# Side-chain changes in an antibody Fv directed at a DUF1090 protein

The target is a DUF1090 domain-containing protein from Betaproteobacteria.

Target sequence: MKRSVWCLSAVLSVMALPAWADNPACQYRAAEIQNQINYARQHGNVHRERGLERALANVQMHCRDADLLRDVQEDIREQEEDIQERLDEIAEKRAEGRQDKVEKLEKKLERDRAKLEQLQDELKELQALGAQ

Starting Fv, with heavy and light chains each numbered sequentially: VH: EVQLVESGGGLVQPGGSLRLSCAASGFTFNYAYMHWVRQSPGKGLEWVARISTLSGTTRYADSVKGRFTISADTSKNTAYLQMNSLRAEDTAIYYCSRQAIFSGDYLDYWGQGTLVTVSS VL: DIQMTQSPILLSASVGDRVTITCRASQDISKRLAWYQQRTNGSPRLLIYSATSLESGVPSRFSGSRSGTDFTLTISSLQPEDIADYYCQQSLAYPYTFGAGTKVEIK

Computed backbone of the complex, before any changes:
Amino acid sequence: MKRSVWCLSAVLSVMALPAWADNPACQYRAAEIQNQINYARQHGNVHRERGLERALANVQMHCRDADLLRDVQEDIREQEEDIQERLDEIAEKRAEGRQDKVEKLEKKLERDRAKLEQLQDELKELQALGAQ
Amino acid sequence: EVQLVESGGGLVQPGGSLRLSCAASGFTFNYAYMHWVRQSPGKGLEWVARISTLSGTTRYADSVKGRFTISADTSKNTAYLQMNSLRAEDTAIYYCSRQAIFSGDYLDYWGQGTLVTVSS
Amino acid sequence: DIQMTQSPILLSASVGDRVTITCRASQDISKRLAWYQQRTNGSPRLLIYSATSLESGVPSRFSGSRSGTDFTLTISSLQPEDIADYYCQQSLAYPYTFGAGTKVEIK
């Protein structure tokens, strides 16, 4: 068994490639923060380096792929509900003959839909990273 | 060092086509949003299109939708903008730029730009 | 589309002056605003991201601030190399939109 520990030094080298095992989207986020740390250190930007080190620690301690997926899916559902409420409000104001309010609400609806598209893109990126 | 190098600009007649390239180096190309942004005296800086090199999803400005196609070849670390049905108002310097996926929503690296002139 | 109204269009100042440039968003964009510098014949260069965060390699005389939908880029002591055009950009929603720019020059 202790000989297995010495062989596990090579396994630790393999564990440097753990994209398959454990929170791959969180690991990508951590790797990007580490890259930014290296760049800031290389250029002597101490304040940015310290801020990035705190962000990295937070990701390592708290980030879970399941939470990222759940949060974005909840945000999508909430945004879809908000869009439906906006559509209902537009229909109400149109029935009242309030075209001035309809035009204002339609501009808000455009922005609401753009926000939904960004959330849907984020979900696709998480899925492409292998988040489960 | 991150580098983005645009090419493929030139003079073209209205209704013509042109393909721009953006060769990338110095970062992991497969984990980026690659953007095209154009600059003209009449409209200033105008966002054009974006592709995720990870998921392949695309977004376009309304002014170019249906005429322009953004693509990427991860084996060549290169993004492309195929521009069809060109109009005079498409005349601009075209920049490619990078946004890191999940780390920020800002364009942190820009190429030097390539000039597209659409004129009779 | 979210409009970004930038002022002033032209700013003339002396070396060493404090310079402020303002950008107003047409709706709440949270902190999703960036500032870019563009020197003559150059491409845009990121200065400030997330409204207030200084990009790596940018001199500390540059800073950003936010009050609601009003955003400010400040150069605490203008230097000759700061002669450039400056742009704000929102990233809350596609299409990303830019301010019209501020040309900064030395008197």
């Amino acid at each position: 068994m202790k000989r297995s520990v010495w062989c596990l030094s090579a396994v630790l080298s393999v564990m440097a490639l753990p994209a398959w095992a454990d929170n791959p989207a969180c690991q990508y986020r951590a790797a990007e923060i580490q890259n930014q740390i290296n760049y800031a250190r290389q250029h002597g930007n101490v304040h940015r380096e310290r801020g990035l080190e705190r962000a990295l620690a937070n990701v390592q301690m708290h980030c879970r792929d399941a939470d990222l997926l759940r949060d974005v899916q909840e945000d999508i559902r909430e945004q879809e509900e908000d869009i439906q409420e906006r559509l209902d409000e537009i229909a109400e104001k149109r029935a009242e003959g309030r075209q001035d309010k309809v035009e204002k609400l339609e501009k808000k609806l455009e922005r609401d839909r753009a926000k939904l598209e960004q959330l849907q893109d984020e979900l696709k990126e998480l899925q492409a990273l292998g988040a489960q | 060092e991150v580098q983005l190098v645009e090419s493929g600009g030139g003079l073209v007649q209205p209704g013509g086509s042109l393909r721009l390239s953006c060769a990338a180096s110095g970062f992991t190309f497969n984990y980026a949003y690659m953007h095209w942004v154009r600059q003209s005296p009449g409209k200033g800086l105008e966002w054009v299109a974006r592709i995720s090199t990870l998921s392949g999803t695309t977004r376009y400005a309304d002014s170019v939708k249906g005429r322009f196609t953004i693509s990427a070849d991860t084996s060549k670390n290169t993004a492309y903008l195929q521009m069809n049905s060109l109009r005079a108002e498409d005349t601009a310097i075209y920049y490619c730029s990078r946004q890191a996926i999940f780390s920020g929503d800002y364009l942190d690296y820009w190429g030097q730009g390539t000039l597209v002139t659409v004129s009779s | 589309d979210i409009q970004m109204t930038q002022s002033p269009i032209l700013l003339s100042a002396s070396v060493g002056d404090r310079v402020t440039i303002t950008c107003r968003a047409s709706q709440d964009i949270s902190k999703r605003l960036a500032w870019y510098q563009q020197r003559t014949n150059g491409s845009p260069r990121l200065l400030i991201y997330s409204a207030t965060s200084l990009e790596s390699g940018v001199p500390s005389r540059f800073s950003g601030s936010r009050s609601g939908t009003d955003f400010t880029l400040t150069i605490s002591s203008l230097q000759p190399e700061d002669i450039a055009d400056y742009y704000c950009q929102q990233s809350l929603a596609y299409p990303y939109t830019f301010g019209a720019g501020t040309k900064v020059e030395i008197k």

All structures and outcomes here are computed rather than measured, so every effect on binding is a prediction.

## 1. Heavy Y31I and Y33N

The first round changes two CDR-H1 residues: heavy Tyr31, which rests on target Tyr28 and Leu129, and heavy Tyr33, which lies against target Glu125. The Y31I/Y33N variant is predicted to bind about as well as the starting design, which remains the reference.

In a shifted pose, heavy Ile31 keeps both partners and heavy Asn33 hydrogen-bonds to target Glu125, while heavy Ile101 and Phe102 lose their packing on that glutamate. Gains and losses may cancel.

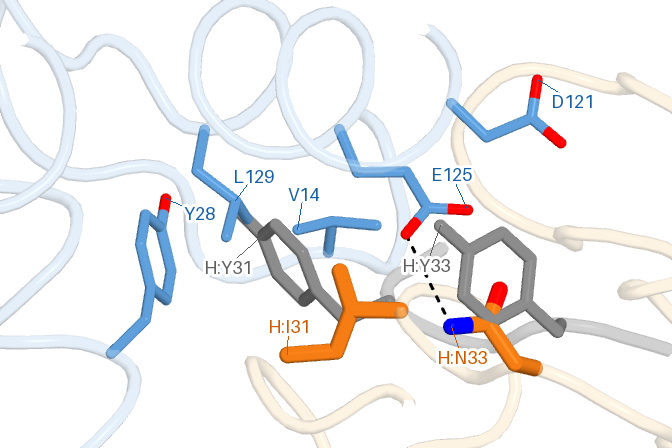
Heavy Y31I and Y33N near target Tyr28, Glu125 and Leu129, with old side chains gray, new ones orange and target residues blue. Here and below, any dashes link polar atoms that lie close in one sampled model; a bond that most other predictions lack is treated as absent in the text.

## 2. Heavy L54I

Heavy Leu54, in CDR-H2, sits against Ala128 and Leu129 on a target helix. Once L54I is introduced, the modelled interaction strengthens, and the variant becomes the reference.

Isoleucine touches the same residues. Its branching may suit this nonpolar patch better, but the contacts do not explain the gain.

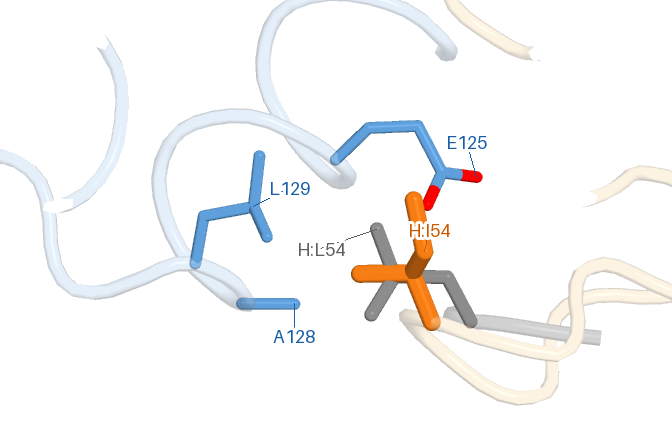
Heavy L54I beside target Glu125, Ala128 and Leu129.

## 3. Heavy S55V

Heavy Ser55, also in CDR-H2, makes both backbone and side-chain hydrogen bonds with target Glu125. The S55V variant is expected to be a far weaker binder than the reference and is dropped.

It cannot be placed reliably on the target. Valine has no hydroxyl, so losing a donor to the carboxylate is a plausible cause.

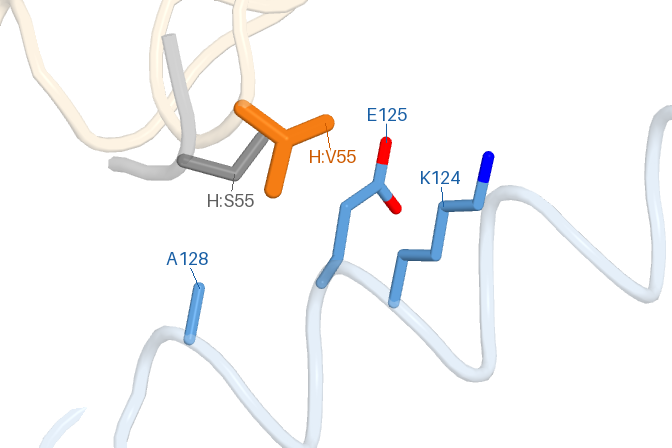
Heavy S55V with target Lys124, Glu125 and Ala128.

## 4. Heavy F102W

In the current reference, heavy Phe102 of CDR-H3 only grazes target Arg29. In the F102W variant, computed binding is weaker, so phenylalanine stays.

Tryptophan packs against target Arg29, Leu126 and Leu129, but light Asp28 loses its salt bridge to target Arg111, and light Arg32 and Ser91 lose hydrogen bonds to target Gln118. Accommodating the larger ring may come at the light chain's expense.

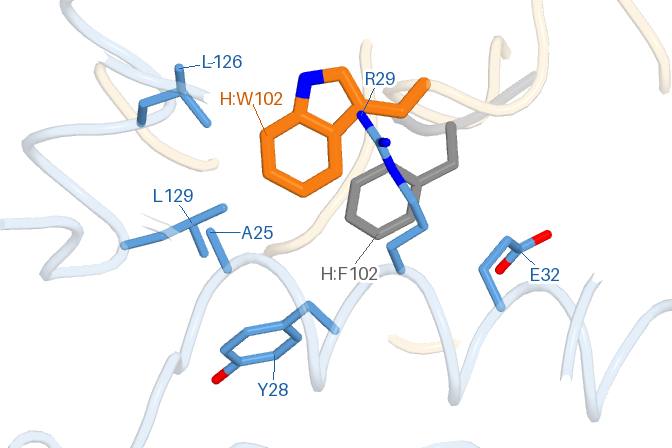
Heavy F102W among target Tyr28, Arg29, Leu126 and Leu129.

## 5. Heavy R59H

Heavy Arg59, in CDR-H2, forms a salt bridge with target Asp121. The prediction for R59H is a looser complex, and the reference stands.

Histidine hydrogen-bonds to target Glu117 and Asp121, and light Glu55 gains a salt bridge to target Arg48. Shorter and mostly neutral, histidine probably complements the acidic patch less well than arginine.

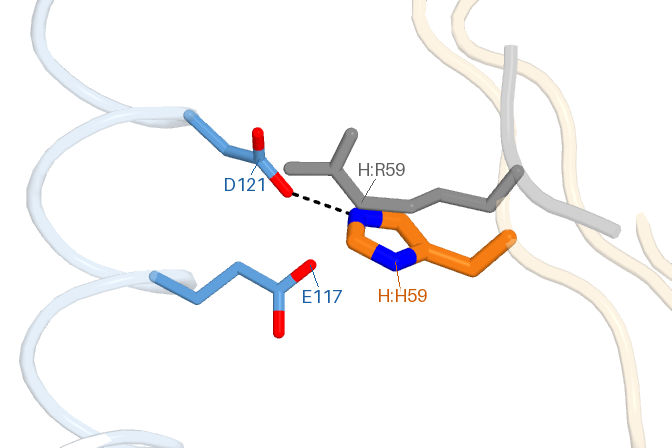
Heavy R59H opposite target Glu117 and Asp121.

## 6. Heavy T28I

Heavy Thr28, in CDR-H1, makes only marginal contact with target Asn35. Set against the reference, T28I shows superior predicted binding and is carried forward.

Isoleucine settles onto target Ala31 and Glu32. Heavy Gly26 adds a backbone hydrogen bond to target Asn35, and light Leu92 reaches target Lys115. The larger nonpolar side chain seems to cover helical surface that threonine leaves unused.

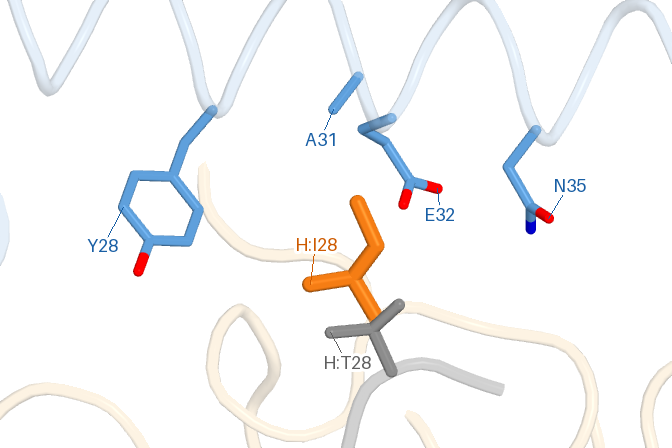
Heavy T28I near target Ala31, Glu32 and Asn35.

## 7. Heavy S52A

Heavy Ser52, in CDR-H2, hydrogen-bonds to target Glu125. S52A is predicted to leave the Fv far less able to bind and is not kept.

Alanine still touches the glutamate, but the pose moves and heavy Tyr33 also loses its hydrogen bond there. A new one from heavy Thr57 apparently cannot compensate, suggesting that the serine hydroxyl helps organize the site.

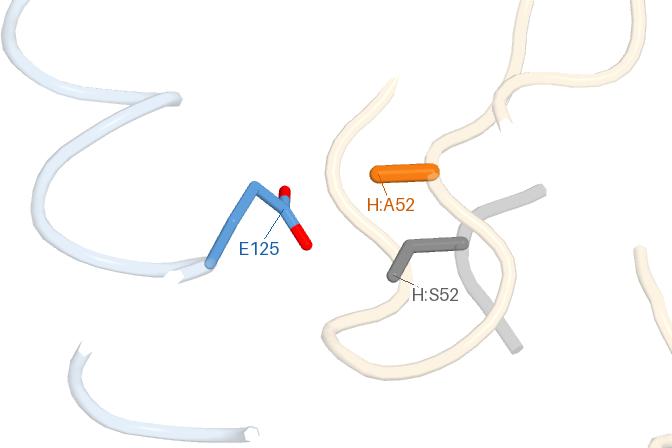
Heavy S52A beside target Glu125.

## 8. Heavy A100P and I101V

In CDR-H3, heavy Ala100 has no persistent target contact, while heavy Ile101 leans on target Glu125. With A100P and I101V introduced, the computed interaction strengthens, and both enter the reference.

Neither new residue touches the target consistently, and the heavy Gly26 hydrogen bond disappears, so contacts do not account for the result. Proline may stiffen the loop favorably, but neither change can be credited alone.

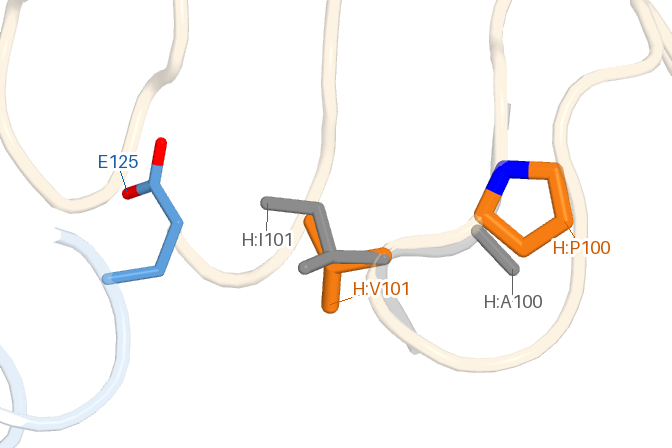
Heavy A100P and I101V with target Glu125.

## 9. Heavy S52D

This round returns to heavy Ser52 and its hydrogen bond with target Glu125. The S52D variant is modelled as a much weaker binder than the reference, and serine is retained.

No dependable binding geometry emerges. Like alanine, ionized aspartate has no side-chain donor, and it probably also repels the glutamate.

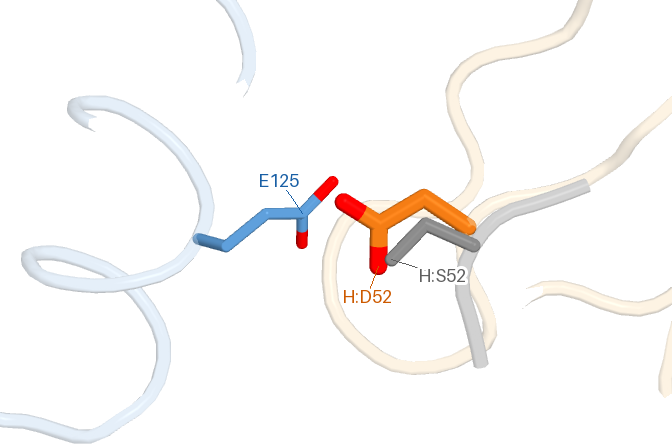
Heavy S52D, laid onto the earlier design's pose, beside target Glu125.

## 10. Heavy I54S and light A93S

Heavy Ile54 now covers target Glu125, Ala128 and Leu129, while light Ala93, in CDR-L3, brushes target Ala114 and Gln118. In the I54S/A93S variant, predicted binding is far weaker than in the reference, and neither change is adopted.

Heavy Ser54 hydrogen-bonds to target Glu125 and touches Leu129 but no longer Ala128. Light Ser93 only skims target Ala114. Heavy Tyr33 loses its hydrogen bond to the glutamate, and heavy Ser55 its backbone one. Reduced packing may unsettle this site, although the round cannot separate the two changes.

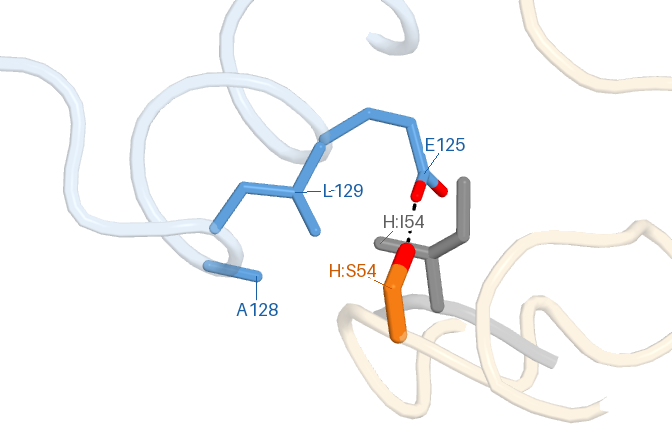
Heavy I54S near target Glu125, Ala128 and Leu129.

## 11. Heavy I54S

Here heavy Ile54, with the same target partners, is changed alone. The expected result of I54S is a far looser complex, leaving the reference unchanged.

The variant finds no well-defined position on the target. The heavy-chain change is thus sufficient for a large loss, probably because serine is too small and polar for the patch.

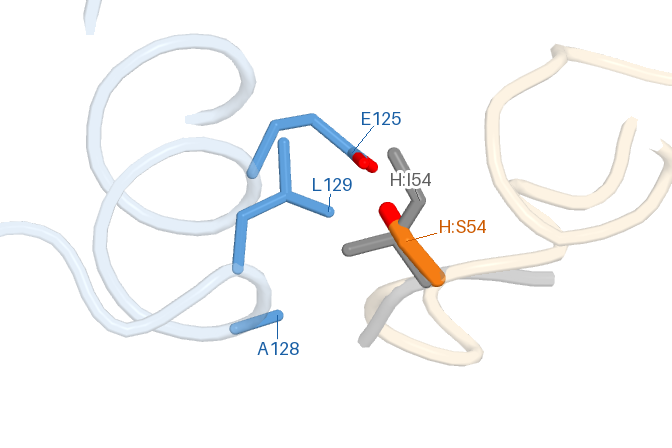
Heavy I54S alone, with target Glu125, Ala128 and Leu129.

## 12. Heavy D108F

Heavy Asp108, in CDR-H3, makes no lasting contact with the target. Compared with the reference, D108F has markedly inferior computed binding and is discarded.

Phenylalanine reaches target Tyr39, but the pose shifts, parting heavy Tyr31 from target Glu32 and light Leu92 from target Lys115. The aspartate may matter indirectly, by supporting the loop's shape.

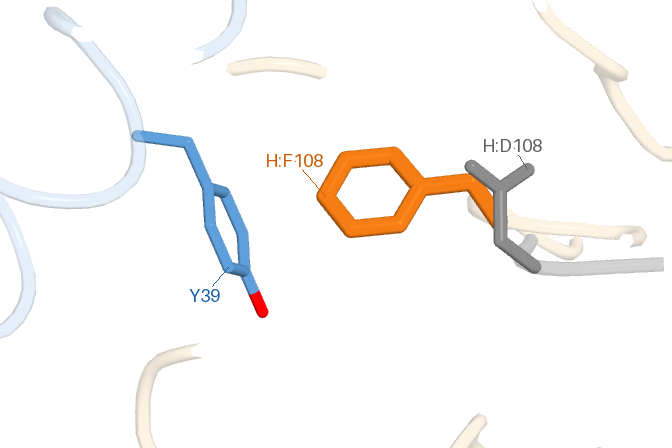
Heavy D108F beside target Tyr39.

## 13. Heavy I28T and N30S

In CDR-H1, heavy Ile28 now rests on target Ala31 and Asn35, and heavy Asn30 scarcely reaches target Tyr28. Together, I28T and N30S are predicted to leave the Fv less able to bind, so the reference holds.

Heavy Thr28 hydrogen-bonds to target Glu32 and Asn35, while heavy Ser30 has no stable partner. The pose changes, breaking the salt bridge between heavy Arg98 and target Glu32. The result agrees with round 6 in favoring isoleucine, though N30S may contribute.

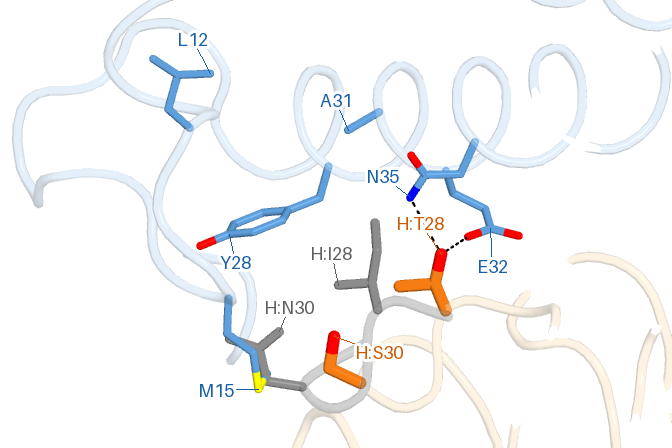
Heavy I28T and N30S near target Tyr28, Ala31, Glu32 and Asn35.

## 14. Heavy Y33D

Heavy Tyr33 both lies against target Glu125 and hydrogen-bonds to it. Once Y33D is introduced, the modelled interaction weakens sharply, and tyrosine stays.

The variant's placement is too uncertain to assign contacts. Similarly sized asparagine is tolerated alongside Y31I in round 1, which points to charge repulsion or the missing donor more than to size.

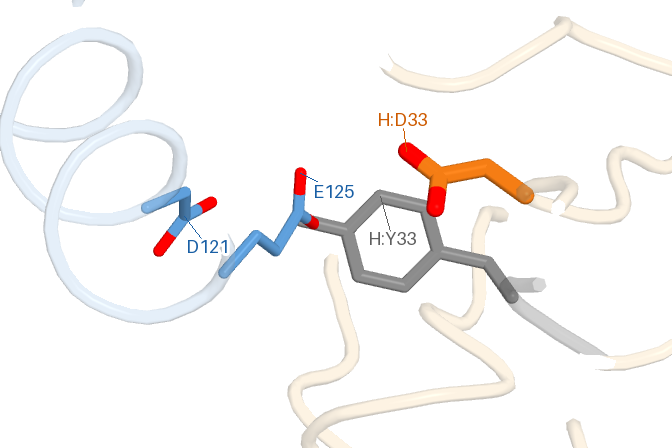
Heavy Y33D with target Asp121 and Glu125.

## 15. Heavy I54R

Arginine replaces heavy Ile54, which contacts target Glu125, Ala128 and Leu129. The I54R variant is a far weaker binder in the prediction and is set aside.

No convincing arrangement of the complex results. Despite the nearby glutamate, a long, charged side chain seems unsuited to a position that accepts leucine and isoleucine but not serine.

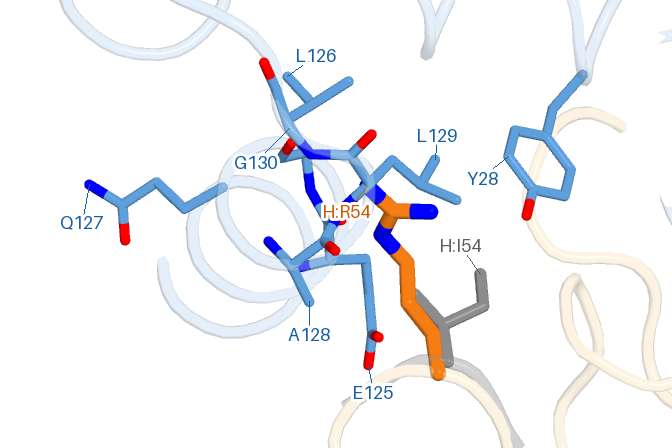
Heavy I54R, laid onto the earlier design's pose, near target Glu125, Ala128 and Leu129.

## The resulting design and the target's preferences

The best design is the reference from round 8. It carries heavy T28I, L54I, A100P and I101V and is predicted to bind far better than the start.

Final sequence: VH: EVQLVESGGGLVQPGGSLRLSCAASGFIFNYAYMHWVRQSPGKGLEWVARISTISGTTRYADSVKGRFTISADTSKNTAYLQMNSLRAEDTAIYYCSRQPVFSGDYLDYWGQGTLVTVSS VL: DIQMTQSPILLSASVGDRVTITCRASQDISKRLAWYQQRTNGSPRLLIYSATSLESGVPSRFSGSRSGTDFTLTISSLQPEDIADYYCQQSLAYPYTFGAGTKVEIK

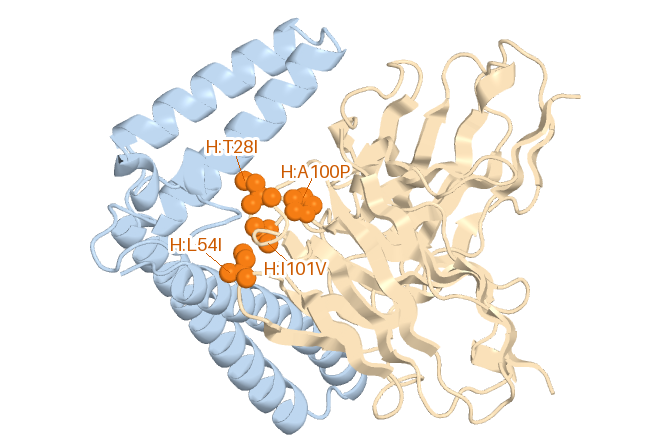
The final complex, with the target pale blue, the binder pale orange and side chains that differ from the start as orange spheres.

The predictions favor neutral hydrogen-bond donors around target Glu125, supplied by heavy Tyr33, Ser52 and Ser55. They also favor isoleucine at heavy 54, over target Ala128 and Leu129, and at heavy 28, against target Ala31 and Asn35. Heavy Tyr31 and Phe102 add aromatic packing around target Leu129, while heavy Pro100 and Val101 are favored as a pair without steady contact.

Complementary charges extend the modelled interface: heavy Arg59 meets target Glu117 and Asp121, heavy Arg98 meets target Glu32, and light Asp28 meets target Arg111. Light Arg32, Ser91 and Leu92 hydrogen-bond to target Gln118. Of these positions, only heavy 59 is tested directly.

On the heavy chain, the predictions disfavor aspartate at 33 or 52, loss of the hydroxyl at 52 or 55, polar or charged residues at 54, and histidine at 59. They also disfavor tryptophan at 102 and phenylalanine at 108, where new local packing comes with lost contacts elsewhere.